Researcher: The target is coatomer subunit zeta from Magnoliopsida: MILAVLFANSEGNILVERFNGVPAEERLHWRSFLVKLGAENLRGAKNEELLVACHKSVYIVYTVLGDVSIYVVGKDEYDELALSEVIFVITSAVKDACGKPPTERLFLDKYGKICLCLDEIVWKGCLENTDKERIKRLIRLKPPVDF

The starting nanobody, numbered sequentially like the target, is: QVQLVESGGGLVQPGGSLRLSCAASGFSSGVFNYFYMGWFRQAPGQGLEAVAAINGSGETTYYADSVKGRFTISRDNSKNTLYLQMNSLRAEDTAVYYCAARLRRVFLPPWDLPYWGQGTLVTVSS

Modelled complex:
Amino acid sequence: MILAVLFANSEGNILVERFNGVPAEERLHWRSFLVKLGAENLRGAKNEELLVACHKSVYIVYTVLGDVSIYVVGKDEYDELALSEVIFVITSAVKDACGKPPTERLFLDKYGKICLCLDEIVWKGCLENTDKERIKRLIRLKPPVDF
Amino acid sequence: QVQLVESGGGLVQPGGSLRLSCAASGFSSGVFNYFYMGWFRQAPGQGLEAVAAINGSGETTYYADSVKGRFTISRDNSKNTLYLQMNSLRAEDTAVYYCAARLRRVFLPPWDLPYWGQGTLVTVSS
């Protein structure tokens, strides 16, 4: 199960979060832990270099993409490789939506498209859609009114 | 499912050369590029020895002192393949050689490598 997907800016402020199977009382702890993990370990990392950590029997794969930090948390079948596949699809979708590795401003300008892609990629804590052509088509569509 | 399959081992005379390959499967296109790769060896009756390592891009390499200047690690990310060029081979290089893969880790011991090959035997004898 993919327990969490978080996007944060360079200051550690959360831009996007998705939790699945994580009790509400635990979410603040996860936000604080992940932001601290990134602040300590992503400073010297190359853009899109993947780092891994293990915490409380779950895996965390995380990276920096432009000015945005990305964290994917998983348990059970979502090991190091499975989470690398998830974060690769997510970072590819963000780059396609933005046209380049994003600044925070560009990320926020494309927020609706990014969230649409994220919800197609990860559904109920599972990796659902990894088809790049389907994800690219979603990026090109005009948002529906009820969207 | 990840599989790492070594090849290129065999019998060679001292001073000879071999090239080992490690073919990786189960990685989606572009995902192999994230993984640090390494060669390890185990001589009969000995523990595992780290031989060489390479980062995902191939820009940064490490070698054991016993192999520096004789062995060259490289990778071809378009073919999901890791290589070890072994020159000036010595009898003490006789071992089973394993490739292994991991992401960059912080706060985890290096011995916790999640993906290993089955090994390929290199014998250096006169």
């Amino acid at each position: 199960m993919i327990l969490a997907v978080l996007f944060a800016n360079s200051e550690g402020n959360i831009l996007v979060e998705r939790f699945n199977g994580v009790p509400a009382e635990e979410r603040l702890h996860w936000r604080s832990f992940l932001v601290k993990l990134g602040a300590e370990n992503l400073r010297g990392a190359k853009n899109e270099e993947l780092l891994v950590a293990c915490h409380k029997s779950v895996y965390i794969v995380y990276t920096v993409l432009g000015d945005v930090s990305i964290y994917v948390v998983g348990k059970d079948e979502y090991d190091e490789l499975a989470l690398s596949e998830v974060i690769f699809v997510i970072t590819s979708a963000v780059k396609d939506a933005c046209g380049k590795p994003p600044t925070e401003r560009l990320f926020l300008d494309k927020y609706g498209k990014i969230c649409l892609c994220l919800d197609e990629i990860v559904w109920k804590g599972c990796l659902e859609n990894t088809d790049k052509e389907r994800i690219k088509r979603l990026i090109r569509l005009k948002p529906p009114v009820d969207f | 499912q990840v599989q790492l399959v070594e090849s290129g081992g065999g019998l060679v005379q001292p001073g000879g050369s071999l090239r080992l390959s490690c073919a990786a499967s189960g990685f989606s296109s572009g995902v192999f590029n994230y993984f640090y790769m390494g060669w390890f060896r185990q001589a009969p009756g000995q523990g595992l020895e780290a031989v060489a390592a390479i980062n995902g891009s191939g820009e940064t390499t490490y070698y054991a002192d016993s192999v520096k200047g004789r062995f060259t690690i490289s990778r071809d990310n378009s073919k999901n393949t890791l290589y070890l060029q072994m020159n000036s081979l010595r009898a003490e290089d006789t071992a089973v050689y394993y490739c292994a893969a991991r992401l960059r880790r912080v706060f985890l011991p290096p011995w916790d490598l999640p993906y290993w090959g089955q090994g390929t035997l290199v014998t250096v004898s006169s």

Modeller: None of these binders has been made or tested; all structures and outcomes are predictions.

Researcher: What happens when the binder changes F to S at position 35, R to I at 104 and R to W at 105?

Modeller: The modelled interaction gets much weaker, so the start remains the running best. F35 in CDR1 normally rests against the target's L81 and S84, while R104 and R105 in CDR3 form salt bridges with its E49 and E80. The variant cannot be placed reliably, but losing a ring and two complementary charges plausibly explains the drop.

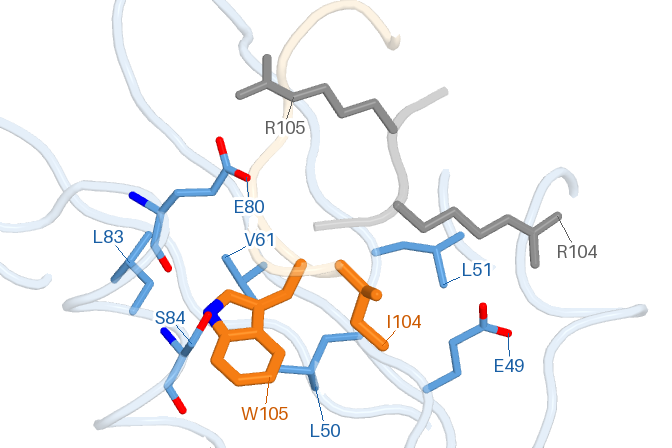
R to I at position 104 and R to W at 105 are overlaid on the earlier pose near target E49 and E80, with old side chains gray, new ones orange and target residues blue. In every panel, a dashed line is a polar contact in that particular model; only those that persist from model to model count as bonds in the text.

Researcher: And F to I at position 35, with P to A at 114?

Modeller: That pair is predicted to be very harmful, leaving the binding geometry uncertain. Isoleucine is hydrophobic but may not cover the target's helical L81 and S84 as a flat ring does. P114 only grazes target E80, though it could help shape CDR3.

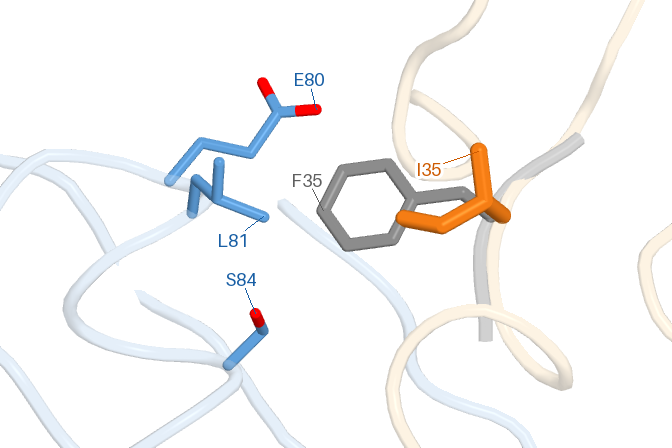
F to I at position 35 is shown beside target E80, L81 and S84.

Researcher: What about E to D at position 59 and F to G at 107?

Modeller: The modelled interaction gets stronger, and this becomes the running best. In CDR2, the shorter D59 keeps the salt bridge to target K46. Position 107 has no lasting target contact before or after, so the contacts do not explain the gain.

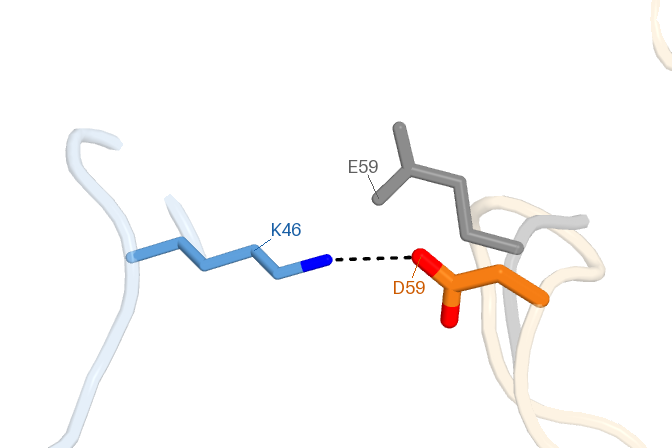
E to D at position 59 is shown with target K46.

Researcher: How does the design fare with F to N at position 27 and S to T at 29?

Modeller: Its predicted interaction is far weaker, with no dependable placement. F27 lies against target L81, whereas S29 merely brushes target F88. Putting a polar amide beside leucine seems the likelier cost, but the changes are not separated.

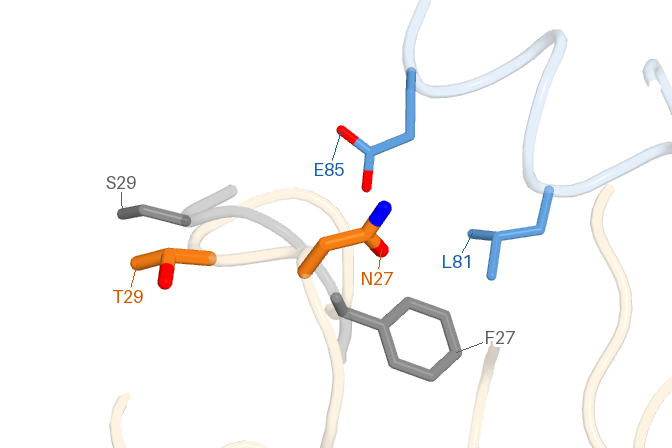
F to N at position 27 and S to T at 29 are overlaid on the earlier pose near target L81 and E85.

Researcher: Take S to A at position 28 with Y to V at 34.

Modeller: These are predicted to be very harmful, and the new contacts are uncertain. S28 hydrogen-bonds to target E85, and Y34 sits against target L50 and F88. Alanine lacks the hydroxyl, and valine may be too short to span those hydrophobic residues.

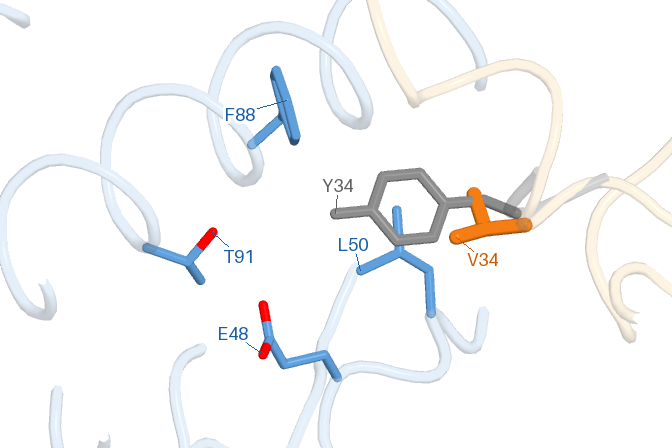
Y to V at position 34 is overlaid on the earlier pose near target L50 and F88.

Researcher: What of S to N at position 28 and P to G at 114?

Modeller: The pair is predicted to be harmless, with no real gain, so the running best stays. N28 still hydrogen-bonds to target E85, although the backbone bond goes. G114, like proline, only skims target E80. This tolerance suggests that isoleucine at 35 is the costlier change in the earlier design containing A114.

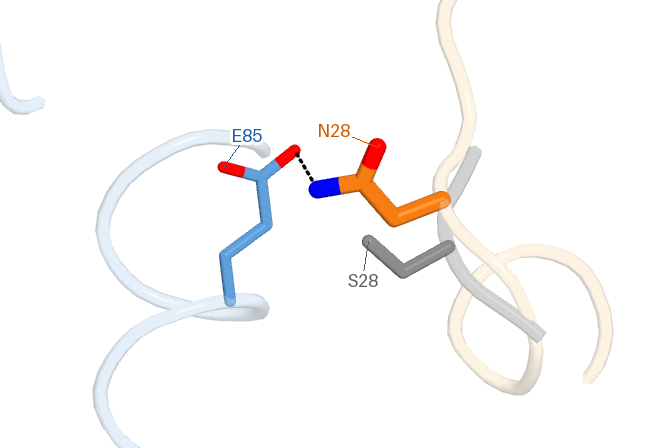
S to N at position 28 is shown with target E85.

Researcher: And Y to M at position 34, with R to H at 102?

Modeller: Together they are predicted to be helpful, and both carry forward. Methionine, long and hydrophobic, keeps tyrosine's contacts with target L50 and F88. H102, like arginine, makes only glancing contact with target E80. Nothing in these contacts accounts for the improvement.

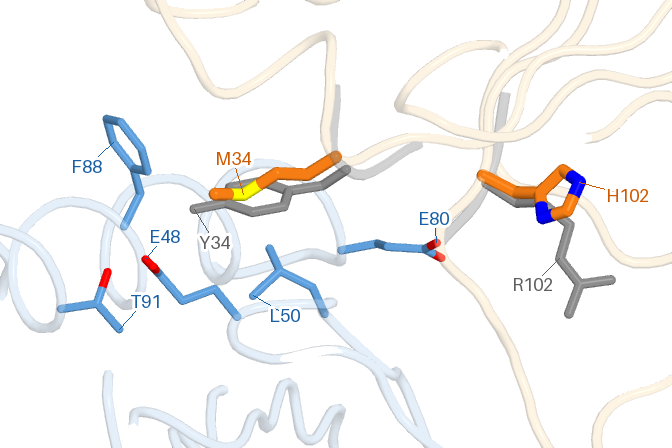
Y to M at position 34 and R to H at 102 appear with target L50, E80 and F88.

Researcher: What follows from M to Y at position 34, H to G at 102 and L to P at 108?

Modeller: The modelled interaction strengthens, making this the running best. The restored Y34 meets target L50 and F88, and G102 stays marginal to target E80. P108 gives up leucine's contact with target V52, and S28 loses its backbone bond to target E85, while R104 gains close contact with target E49. Glycine and proline may reshape CDR3 favorably, but no single change can take the credit.

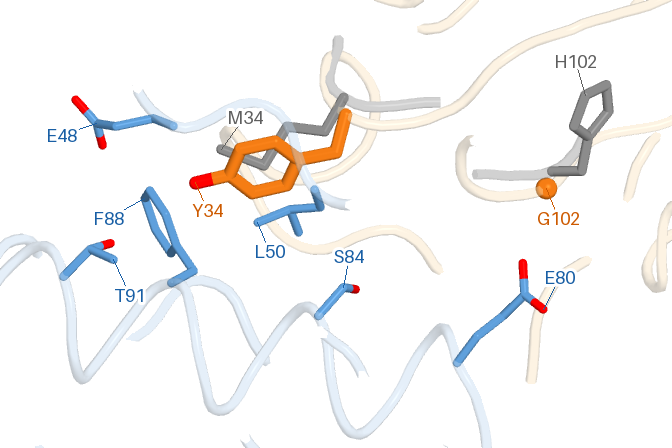
M to Y at position 34 and H to G at 102 appear with target L50, E80 and F88.

Researcher: Consider F to L at position 35, W to E at 111 and L to Y at 113.

Modeller: The computed interaction weakens greatly, and no trustworthy arrangement emerges. Leucine may fit target L81 and S84 less well than the ring. W111 and L113 have no persistent target contacts, but could support CDR3's fold.

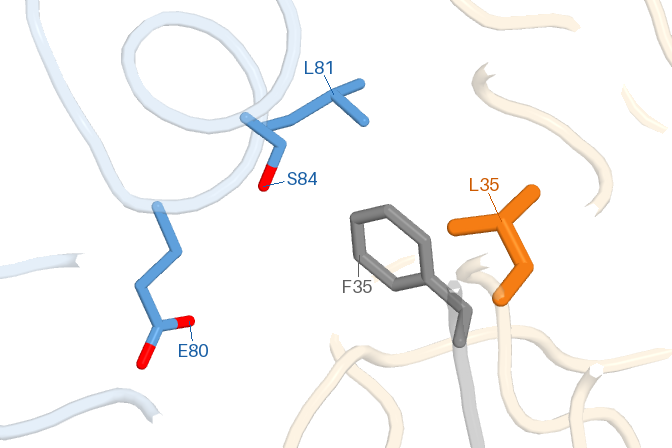
F to L at position 35 is shown beside target E80, L81 and S84.

Researcher: How about S to D at position 29, D to G at 59 and L to F at 103?

Modeller: This set is predicted to be harmful. D29 loses a faint contact with target F88, and G59 loses the salt bridge to target K46. L103 nestles among the target's L50, V52, V61 and E80; phenylalanine loses V61 and the backbone bond to E80, and reaches L81 and S84. Its bulk may displace CDR1: F27 and F35 lose their contacts with that helix, although binder residues 28, 31 and 34 gain some.

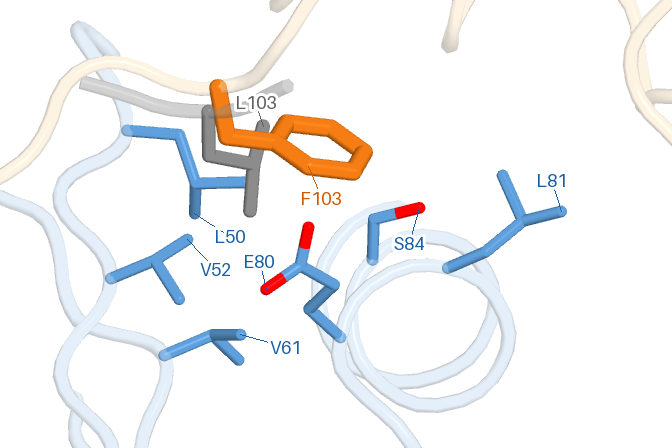
L to F at position 103 appears among target L50, V52, V61, E80, L81 and S84.

Researcher: And S to I at position 29 with L to V at 103?

Modeller: A much weaker interaction is predicted, without a reliable binding mode. S29 has little contact to lose, so I suspect valine falls short of the target's L50, V52 and V61, though isoleucine could also interfere.

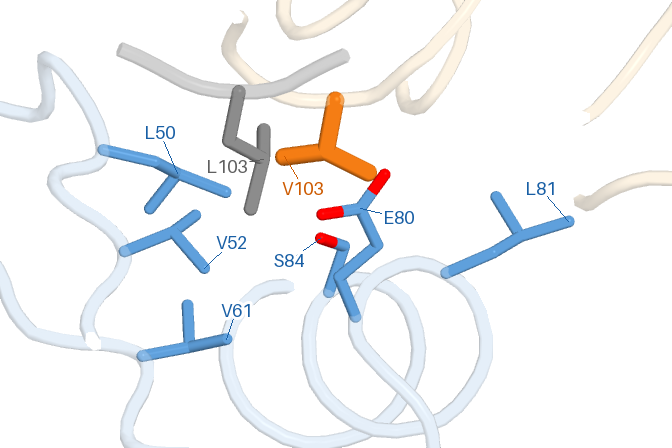
L to V at position 103 appears among target L50, V52 and V61.

Researcher: What do R to P at position 105 and Y to W at 115 do?

Modeller: They weaken the modelled interaction sharply. Proline loses the salt bridge to target E80 and scarcely reaches V52. Tryptophan still lies against target E80 and L81, but lacks tyrosine's hydroxyl, and the hydrogen bonds to D79 and the L81 backbone disappear. Binder R104 also sits less snugly against target E49.

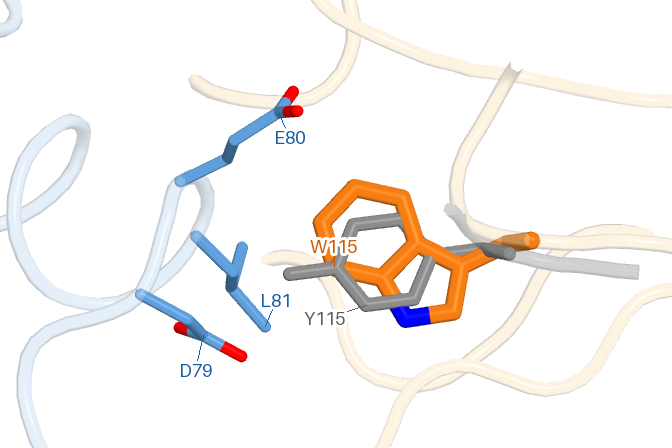
Y to W at position 115 is shown with target D79, E80 and L81.

Researcher: Suppose the changes are L to T at position 103 and R to Y at 105.

Modeller: They are predicted to be very harmful, and the binder's placement is unclear. Threonine offers less hydrophobic surface to target L50, V52 and V61, while tyrosine cannot replace the charge pairing with E80. Either could contribute.

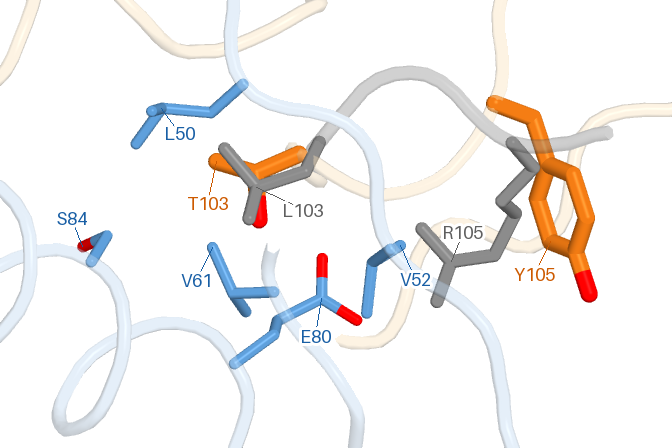
L to T at position 103 and R to Y at 105 are overlaid on the earlier pose near target L50, V52 and E80.

Researcher: And L to V at position 103 with R to Y at 104?

Modeller: Again the modelled interaction is far weaker, with the geometry unresolved. Besides shortening residue 103, this removes an arginine that pairs with target E49, leans on L51 and bonds backbone to backbone with V52. Tyrosine could in principle keep that backbone bond, but not the salt bridge.

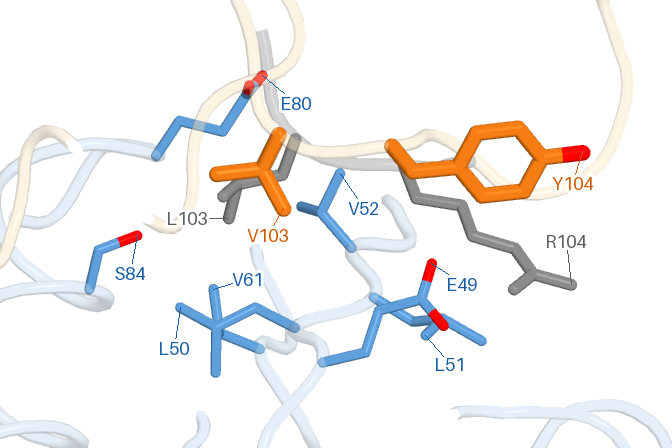
L to V at position 103 and R to Y at 104 appear with target E49, L50, L51 and V52.

Researcher: What about F to Y at position 35 and V to I at 106?

Modeller: The predicted harm is large. Y35 only grazes the target's E80, L81 and S84, and I106 loses valine's contact with N41. Binder Y36 gains a hydrogen bond to target E49, but R104 loosens against that residue and Y115 loses its bond to target D79. There may be little room for the added hydroxyl or the larger isoleucine.

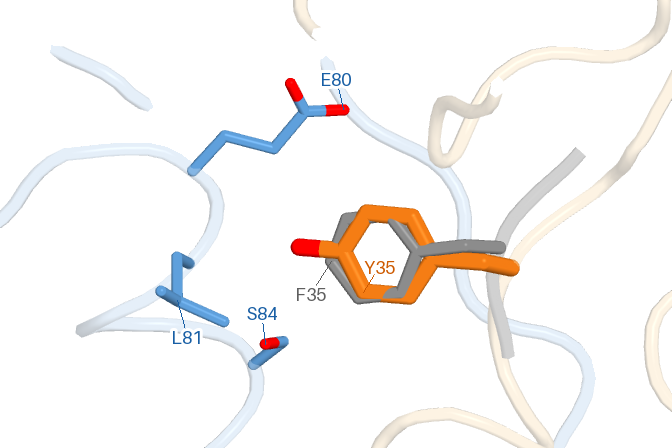
F to Y at position 35 is shown beside target E80, L81 and S84.

Researcher: And L to Q at position 103 with R to K at 104?

Modeller: The modelled interaction gets much weaker. K104 keeps arginine's contacts, and Y34 gains one with target E48. Q103 retains most of leucine's and adds a hydrogen bond to target S84, but loses V61. Burying an amide among hydrophobic residues may be costly, though the contacts alone hardly explain so large a drop.

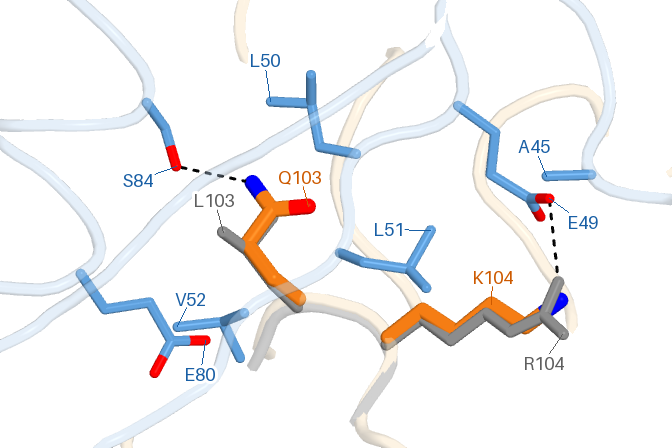
L to Q at position 103 and R to K at 104 appear with target E49, L50, V52, E80 and S84.

Researcher: Which design ranks best overall?

Modeller: The one carrying E to D at position 59, R to G at 102, F to G at 107 and L to P at 108. Its interface is confidently modelled, and its predicted interaction is far stronger than the start's.

Its sequence is: QVQLVESGGGLVQPGGSLRLSCAASGFSSGVFNYFYMGWFRQAPGQGLEAVAAINGSGDTTYYADSVKGRFTISRDNSKNTLYLQMNSLRAEDTAVYYCAAGLRRVGPPPWDLPYWGQGTLVTVSS

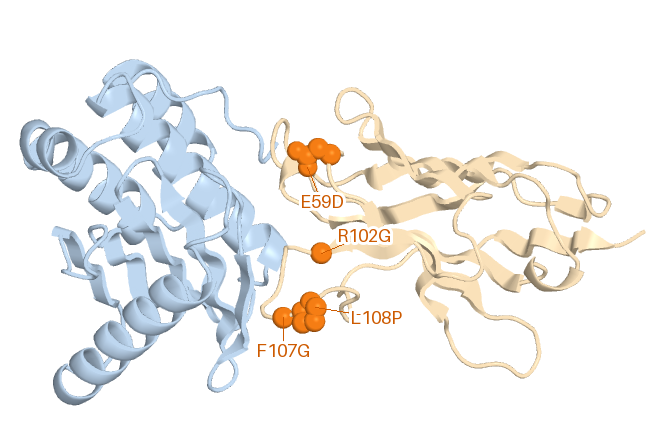
The whole final complex shows the target in pale blue and the binder in pale orange, with side chains that differ from the start as orange spheres.

Researcher: What does this target want from a binder?

Modeller: The predictions favor a closely fitted hydrophobic center: leucine at 103 against the target's L50, V52 and V61, and phenylalanines at 27 and 35 against its L81. Tyrosine or methionine suits position 34, beside target L50 and F88.

Around that center, they favor complementary polar groups: arginines at 104 and 105 for target E49 and E80, an acidic residue at 59 for target K46, tyrosine at 115 for target D79 and the L81 backbone, and serine or asparagine at 28 for target E85. CDR3 accommodates glycine at 102 and 107 and proline at 108, where it makes little target contact.

Because the changes come in groups, individual preferences are inferred. Still, the predictions argue against resizing L103 or making it polar, replacing F35 even with similar residues, and removing the charges and hydrogen-bonding groups that face the target's acidic side chains.